# Tuning a minibinder against a PadR family regulator

The starting design is a 70-residue minibinder that lays its first helix across a PadR family transcriptional regulator from Parvibaculum sp., with support from two further helices and a loop.

Target sequence: MQVSTLCLGALMLGDSTGYEINKLFEDGLFSHFLDASYGSIYPALTRLTEQGMLTCTAEAQDGRPDKKVYSLTARGKKALREALMSPVSPDKHRSEFIFASIFAAMLPGQRVAELVDAQLANCREDLARIEDALASDIDCSSKRFVLGYGQVVMKASIEYLEKHRQDIEAAASPETAPDGAGIPA

Starting design: GKTKKELVEEFPTRLSNKLHDLAVAAYKGDEEAEEAFNELAENIDTPKPMRAFALMTEDEIEAYIERFFS

The predicted pose of the binder on its target:
């Protein structure tokens, strides 16, 4: 999904600065969709504004510089809807943990165990955030659906790692791989 | 001068405004603005300024901000 479509989606949730949109990608609702940065977000916002899909206005703040707030136009809302009517790409699991796990035979057992521990900690943290959100007063079935989907994925990931970590740890080198052992056959 | 609290609270707006202004100028063909935009965007993501500010004095925060916004 293009960064421009994600920016339209962010502004559908509420008027925002580019900084606030970046925070949604960094550790917010959108953090699992794309890697987005200031370098991609602001050119997209500028282009969308020039196309008439956004407006940018100054808002006064107490004792601070006026902030520049983006808002969707009617044309921008239509563009978001049209983009969402197109086929979406299949999900891609982009995981450095999975990549490292492919090459576990090159790694000492302690390092493989550390990788599994870190991944479990990450999954448990994500699950806790999802469960906190689900415990709040959610009045939107779409938001509850998305959170429930994420809950199932995190629970399954934790269960698999807990049940099968010994398998990947047993694939590791006893100490140090003599010459960077190859990919498992 | 401004307090640490004031500097930290206004930083998101100043960053957003600077990135906005540079991106608009770059879109219009200003090559110096494009270079400045790319440099600022890259430096701000490494390290994250708001986390770094917790470890800085008011003078260090002010110097950091002046480096990017003067």
């Amino acid at each position: 999904m293009q960064v421009s479509t994600l920016c339209l989606g962010a502004l559908m949730l509420g008027d925002s600065t580019g900084y606030e949109i970046n925070k949604l990608f960094e550790d917010g609702l959108f953090s699992h969709f794309l890697d987005a940065s200031y370098g991609s977000i602001y050119p997209a916002l500028t282009r969308l504004t020039e196309q008439g899909m956004l407006t940018c206005t100054a808002e006064a703040q107490d004792g601070r510089p006026d902030k520049k707030v983006y808002s969707l136009t009617a044309r921008g809302k239509k563009a978001l809807r049209e983009a969402l009517m197109s086929p979406v790409s299949p999900d891609k699991h982009r995981s450095e943990f999975i990549f490292a796990s492919i090459f576990a035979a090159m790694l000492p057992g302690q390092r493989v165990a550390e990788l599994v521990d870190a991944q479990l900690a990450n999954c448990r943290e994500d699950l806790a955030r999802i469960e906190d959100a689900l415990a709040s007063d959610i009045d939107c079935s779409s938001k509850r659906f998305v959170l429930g989907y994420g809950q199932v994925v995190m629970k399954a990931s934790i269960e698999y790692l807990e049940k099968h970590r010994q398998d990947i740890e047993a694939a590791a080198s006893p100490e140090t791989a003599p010459d960077g052992a190859g990919i498992p056959a | 001068g401004k307090t640490k609290k004031e500097l930290v609270e206004e930083f998101p707006t100043r960053l957003s405004n600077k990135l906005h202004d540079l991106a608009v100028a770059a879109y219009k063909g200003d090559e110096e603005a494009e270079e400045a935009f790319n440099e600022l965007a890259e430096n701000i993501d490494t390290p994250k300024p708001m986390r770094a500010f917790a470890l800085m004095t008011e003078d260090e925060i002010e110097a950091y901000i002046e480096r990017f916004f003067s």

The binder's Ser16 hydrogen bonds to the backbone of target Gly18 and Tyr19, while its Leu19, Ala23 and Phe37 gather around target Tyr42. Its Asn17 and His20 reach the strands carrying target Lys68 and Tyr70. Every structure and binding verdict here comes from computation, with no experimental measurement behind it.

## 1. L19E and A23V

With L19E and A23V in the binder's first helix, predicted affinity decreases sharply. Leu19 originally rests against target Tyr38 and Tyr42, and Ala23 against target Tyr42, but the variant cannot be placed reliably. A charge among aromatic rings could be costly, as could valine's extra bulk.

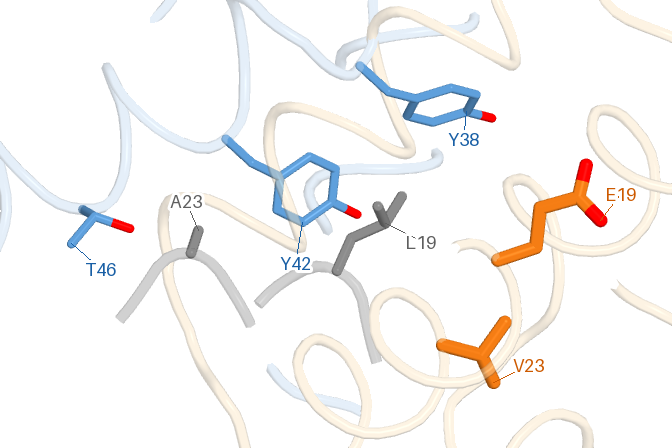
L19E and A23V laid onto the earlier pose near target Tyr38, Tyr42 and Thr46, with old side chains gray, new ones orange and target residues blue. Throughout, dashed lines are the polar contacts of just the one model drawn; a bond that most other predictions lack is treated as absent in the text.

## 2. S16D

S16D makes predicted binding stronger. Aspartate keeps serine's hydrogen bonds to the backbone of target Gly18 and Tyr19 and to target Tyr42, and now also nestles against both tyrosines. Backbone NH groups at the start of a helix welcome a negative charge, which may explain the gain. Nearby contacts shift too, including a new hydrogen bond from binder Asn17 to target Lys68. This becomes the best design so far.

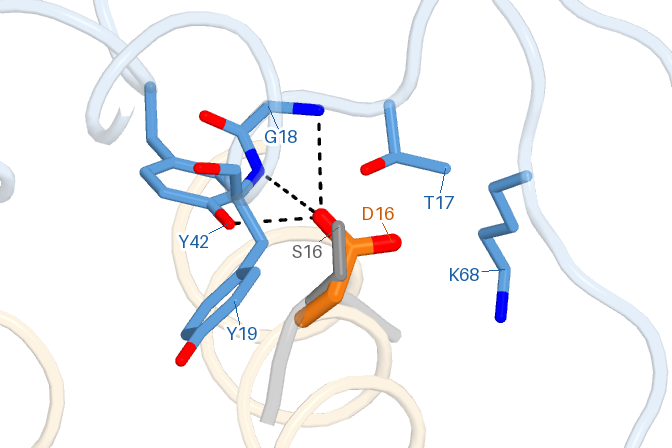
S16D among target Gly18, Tyr19, Tyr42 and Lys68.

## 3. D16E and V24F

Combining D16E with V24F makes the modelled interface deteriorate badly, leaving no trustworthy pose. Glutamate keeps the charge but may be too long for Asp16's hydrogen bonds. Binder Val24 only grazes target Thr46, yet a phenyl ring might not fit there. Either swap could be responsible.

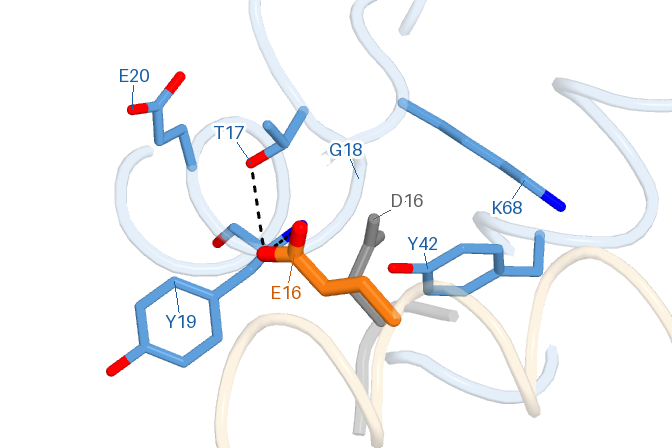
D16E beside target Gly18, Tyr19 and Tyr42.

## 4. A23V and F37D

A23V together with F37D gives far weaker predicted binding, and the binder's placement becomes uncertain. Phe37, in its second helix, normally covers target Gly39, Tyr42 and Pro43. Aspartate would put a charge on that largely nonpolar patch, though Val23 crowding target Tyr42 is also plausible.

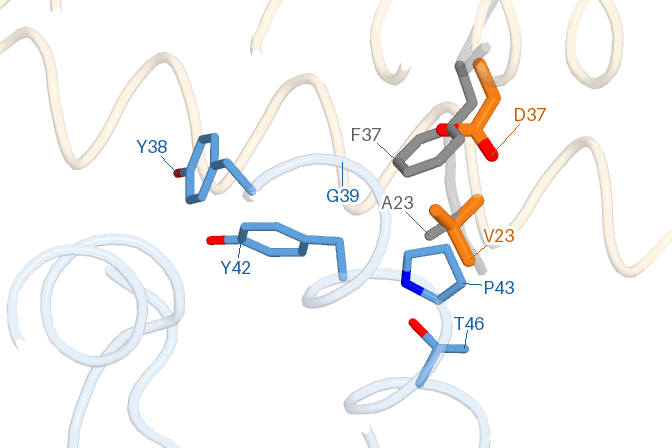
A23V and F37D near target Gly39, Tyr42 and Pro43.

## 5. P12F

After P12F, predicted affinity is about the same. Phenylalanine leans on target Tyr19 as proline did, while a few contacts disappear, including the hydrogen bond from binder Thr13 to target Gln61. The larger ring brings no net benefit, and Pro12 stays.

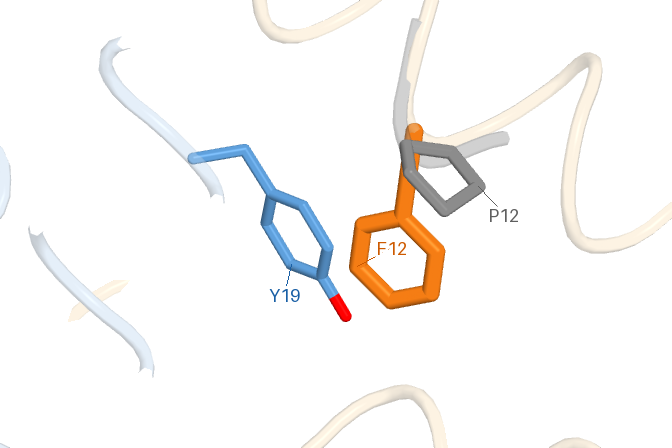
P12F next to target Tyr19.

## 6. N17S and F37L

Predicted affinity decreases with N17S and F37L. Binder Asn17 hydrogen bonds to target Lys68 and the backbone of target Asp66, whereas the shorter serine just touches target Pro65. Leucine keeps Phe37's contact with target Pro43 but loses target Gly39 and Tyr42. Both swaps shorten the binder's reach, and either may contribute.

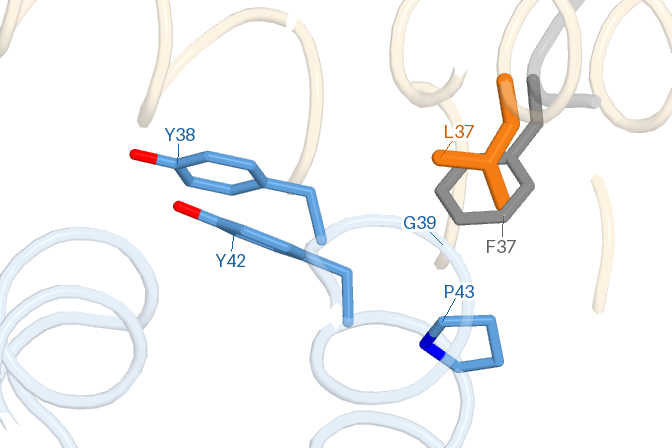
F37L against target Tyr38, Gly39, Tyr42 and Pro43.

## 7. D45N

The modelled interface improves with D45N, in the loop after the binder's second helix. Aspartate sat against target Ser37 and Tyr38 and hydrogen bonded to the backbone of target Tyr38 and Gly39. Asparagine merely brushes target Glu26 and Tyr38, while binder Ala41 gains contact with the latter.

Losing hydrogen bonds does not explain a gain, but removing a negative charge near target Glu26 might. D45N joins S16D in the best design so far.

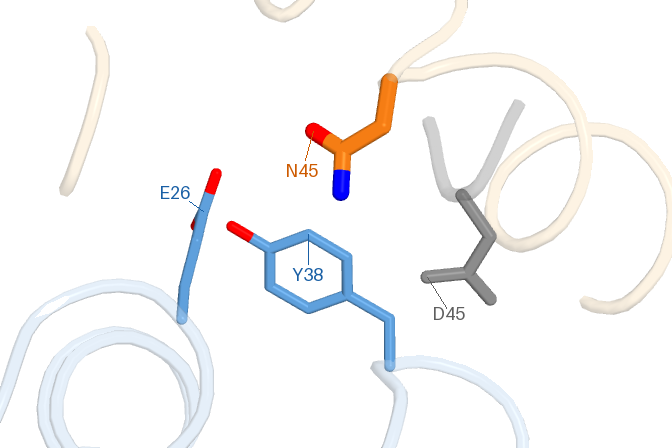
D45N near target Glu26 and Tyr38, with the old binder laid onto the new pose.

## 8. H20F

H20F weakens predicted binding. Histidine lies against target Tyr42, Lys68 and Tyr70, and hydrogen bonds to Tyr70. Phenylalanine still meets target Lys68 and Tyr70 and adds Cys56, but loses the Tyr42 contact and has no nitrogen for the hydrogen bond. The site seems to favor a polar ring, so His20 stays.

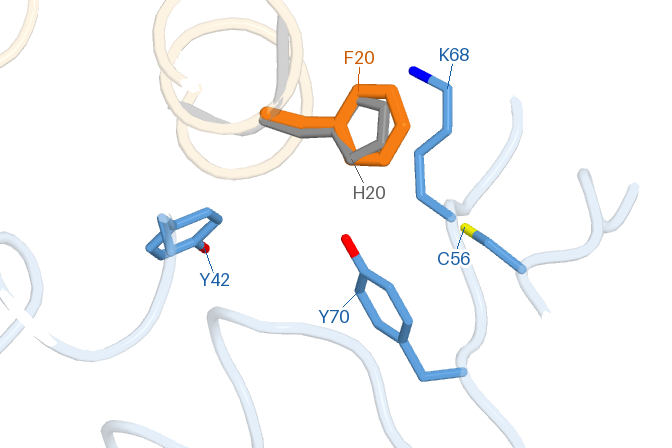
H20F among target Tyr42, Cys56, Lys68 and Tyr70.

## 9. E42K

Swapping in E42K leaves the modelled interface essentially as good as before. Neither side chain at this spot in the binder's second helix touches the target consistently, which probably explains why reversing the charge matters little. Binder Glu10 picks up target Arg64, but the swap is not kept.

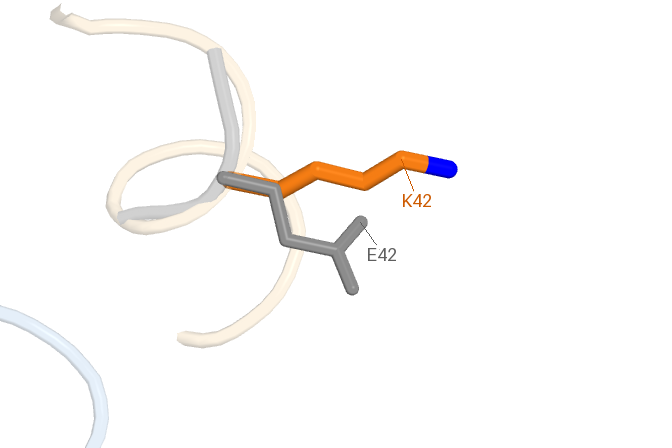
E42K, with no target residue close enough to draw.

## 10. E35A

With E35A, predicted affinity holds steady. This position, also in the binder's second helix, has no lasting target contact as glutamate or alanine, so there is apparently little to lose. The best design so far is unchanged.

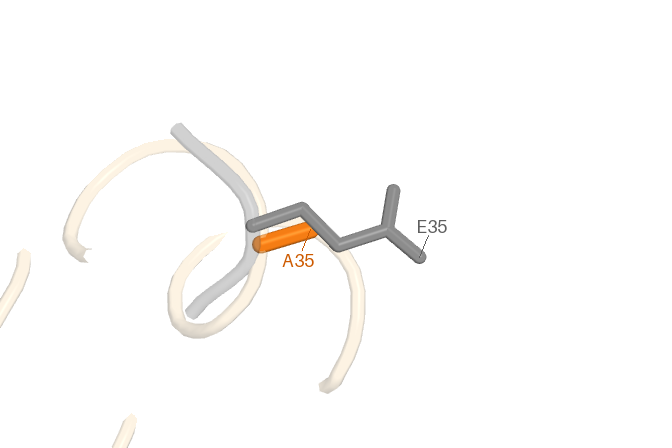
E35A, with no target residue near enough to show.

## 11. H20F and N45D

Pairing H20F with N45D makes predicted binding much weaker. Binder Phe20 again meets target Lys68 and Tyr70 without histidine's hydrogen bond or Tyr42 contact, and the restored Asp45 only skims target Tyr38. The drop exceeds that of H20F alone, consistent with the binder's loop preferring a neutral asparagine.

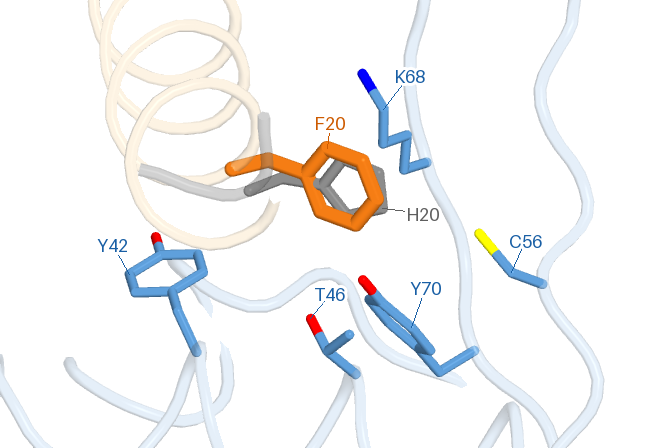
H20F near target Tyr42, Lys68 and Tyr70.

## 12. Y27A

Y27A produces little change in predicted binding. Binder Tyr27 spreads over target Thr46, Arg47 and Glu50, while alanine hardly reaches Thr46 and Glu50. This edge of the interface evidently contributes less than its contacts suggest. With nothing gained, tyrosine is retained.

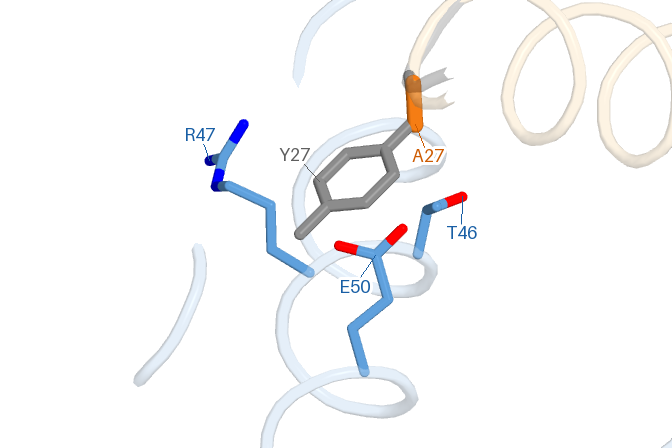
Y27A facing target Thr46, Arg47 and Glu50.

## 13. P49I and L55E

Predicted affinity increases with P49I and L55E, both in the binder's third helix. Neither position touches the target steadily, before or after. However, binder Thr46 now settles against target Tyr19 and hydrogen bonds to target Glu26 and Tyr38.

Replacing a rigid proline or a nonpolar leucine may reposition the start of this helix, though neither swap can take the credit alone. Both enter the best design so far.

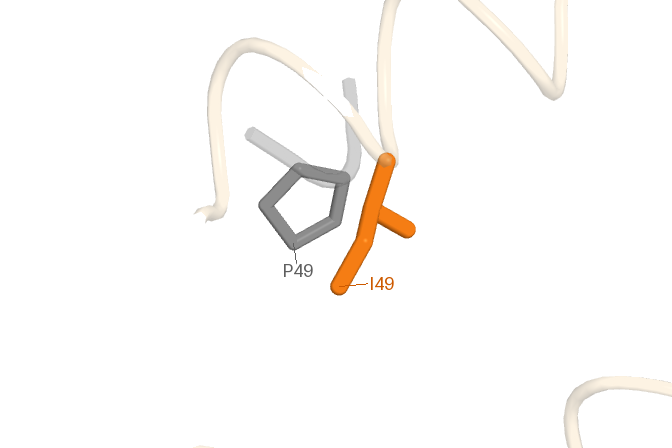
P49I, with no target residue close enough to appear.

## 14. P47N

The modelled interface is about level after P47N. Binder Pro47 rests on target Glu26, whereas asparagine hydrogen bonds to target Lys23. Meanwhile, binder Thr46 loses its hydrogen bond to target Glu26. The changes may simply cancel, and proline remains.

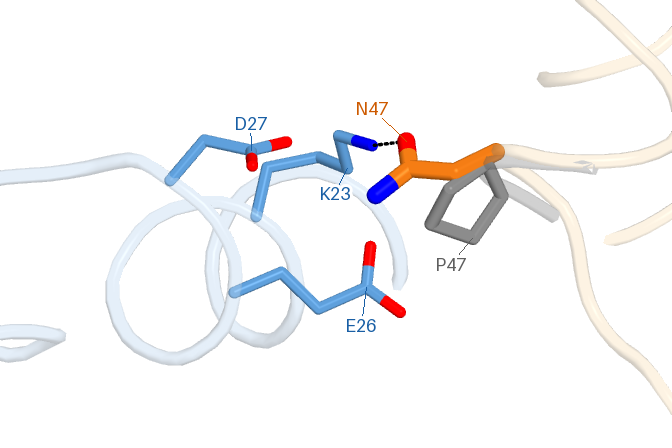
P47N near target Lys23, Glu26 and Asp27.

## 15. L19H and A23I

L19H plus A23I causes a steep decrease in predicted affinity, with no dependable pose to inspect. Histidine brings polarity to where binder Leu19 meets target Tyr38 and Tyr42, and isoleucine adds bulk where Ala23 meets target Tyr42. Every variant enlarging binder position 23 fares very poorly, but each carries a second swap, so crowding remains a suspicion.

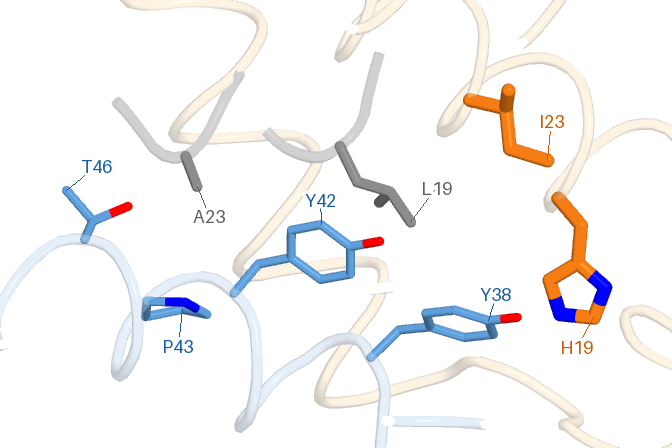
L19H and A23I laid onto the earlier pose by target Tyr38, Tyr42 and Pro43.

## 16. A41K

With A41K, the modelled interface deteriorates severely. Alanine, in the binder's second helix, tucks against target Tyr38. Lysine touches target Gly39 instead, and binder Thr46 loses its hydrogen bond to target Glu26. A long, charged side chain probably fits poorly in this close space, and Ala41 stays.

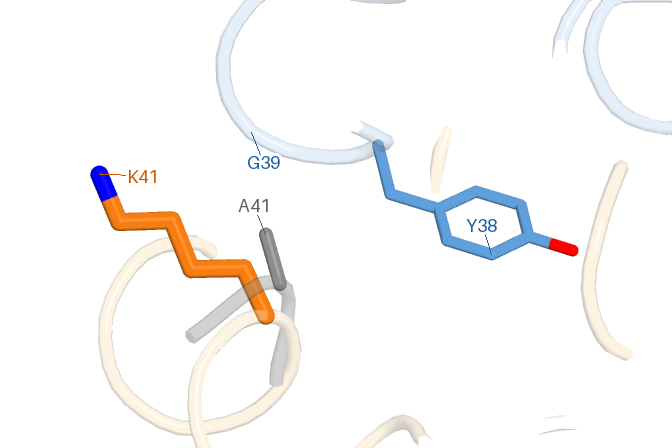
A41K beside target Tyr38 and Gly39.

## The final design

The best design overall is variant 13, carrying S16D, D45N, P49I and L55E. Its predicted binding is far stronger than the starting design's, and its interface is modelled with confidence.

Final design: GKTKKELVEEFPTRLDNKLHDLAVAAYKGDEEAEEAFNELAENINTPKIMRAFAEMTEDEIEAYIERFFS

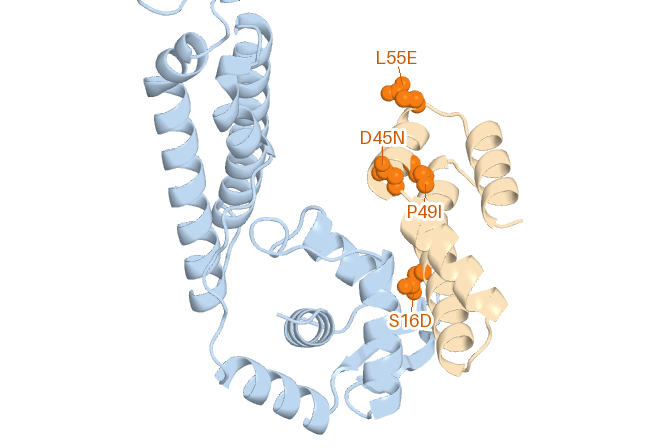
The final complex, with the target pale blue, the binder pale orange and side chains that differ from the start as orange spheres.

## What this target wants

The predictions favor a short, negatively charged aspartate at binder position 16, facing the backbone of target Gly18 and Tyr19. They also favor a polar ring, His20, that hydrogen bonds to target Tyr70, and a small Ala41 against target Tyr38. In the binder's loop, neutral Asn45 is preferred to aspartate, and the Ile49 and Glu55 pair comes with binder Thr46 engaging target Glu26 and Tyr38.

Evidence from paired swaps, which is less certain, favors nonpolar Leu19, small Ala23 and aromatic Phe37 on the binder around target Tyr42, with Asn17 reaching target Asp66 and Lys68. Binder positions 12, 27, 35, 42 and 47 tolerate the swaps tried.

The predictions argue against adding charge or bulk where the binder meets target Tyr38 and Tyr42 through positions 19, 23, 37 and 41, and against removing the hydrogen-bonding ability of position 20.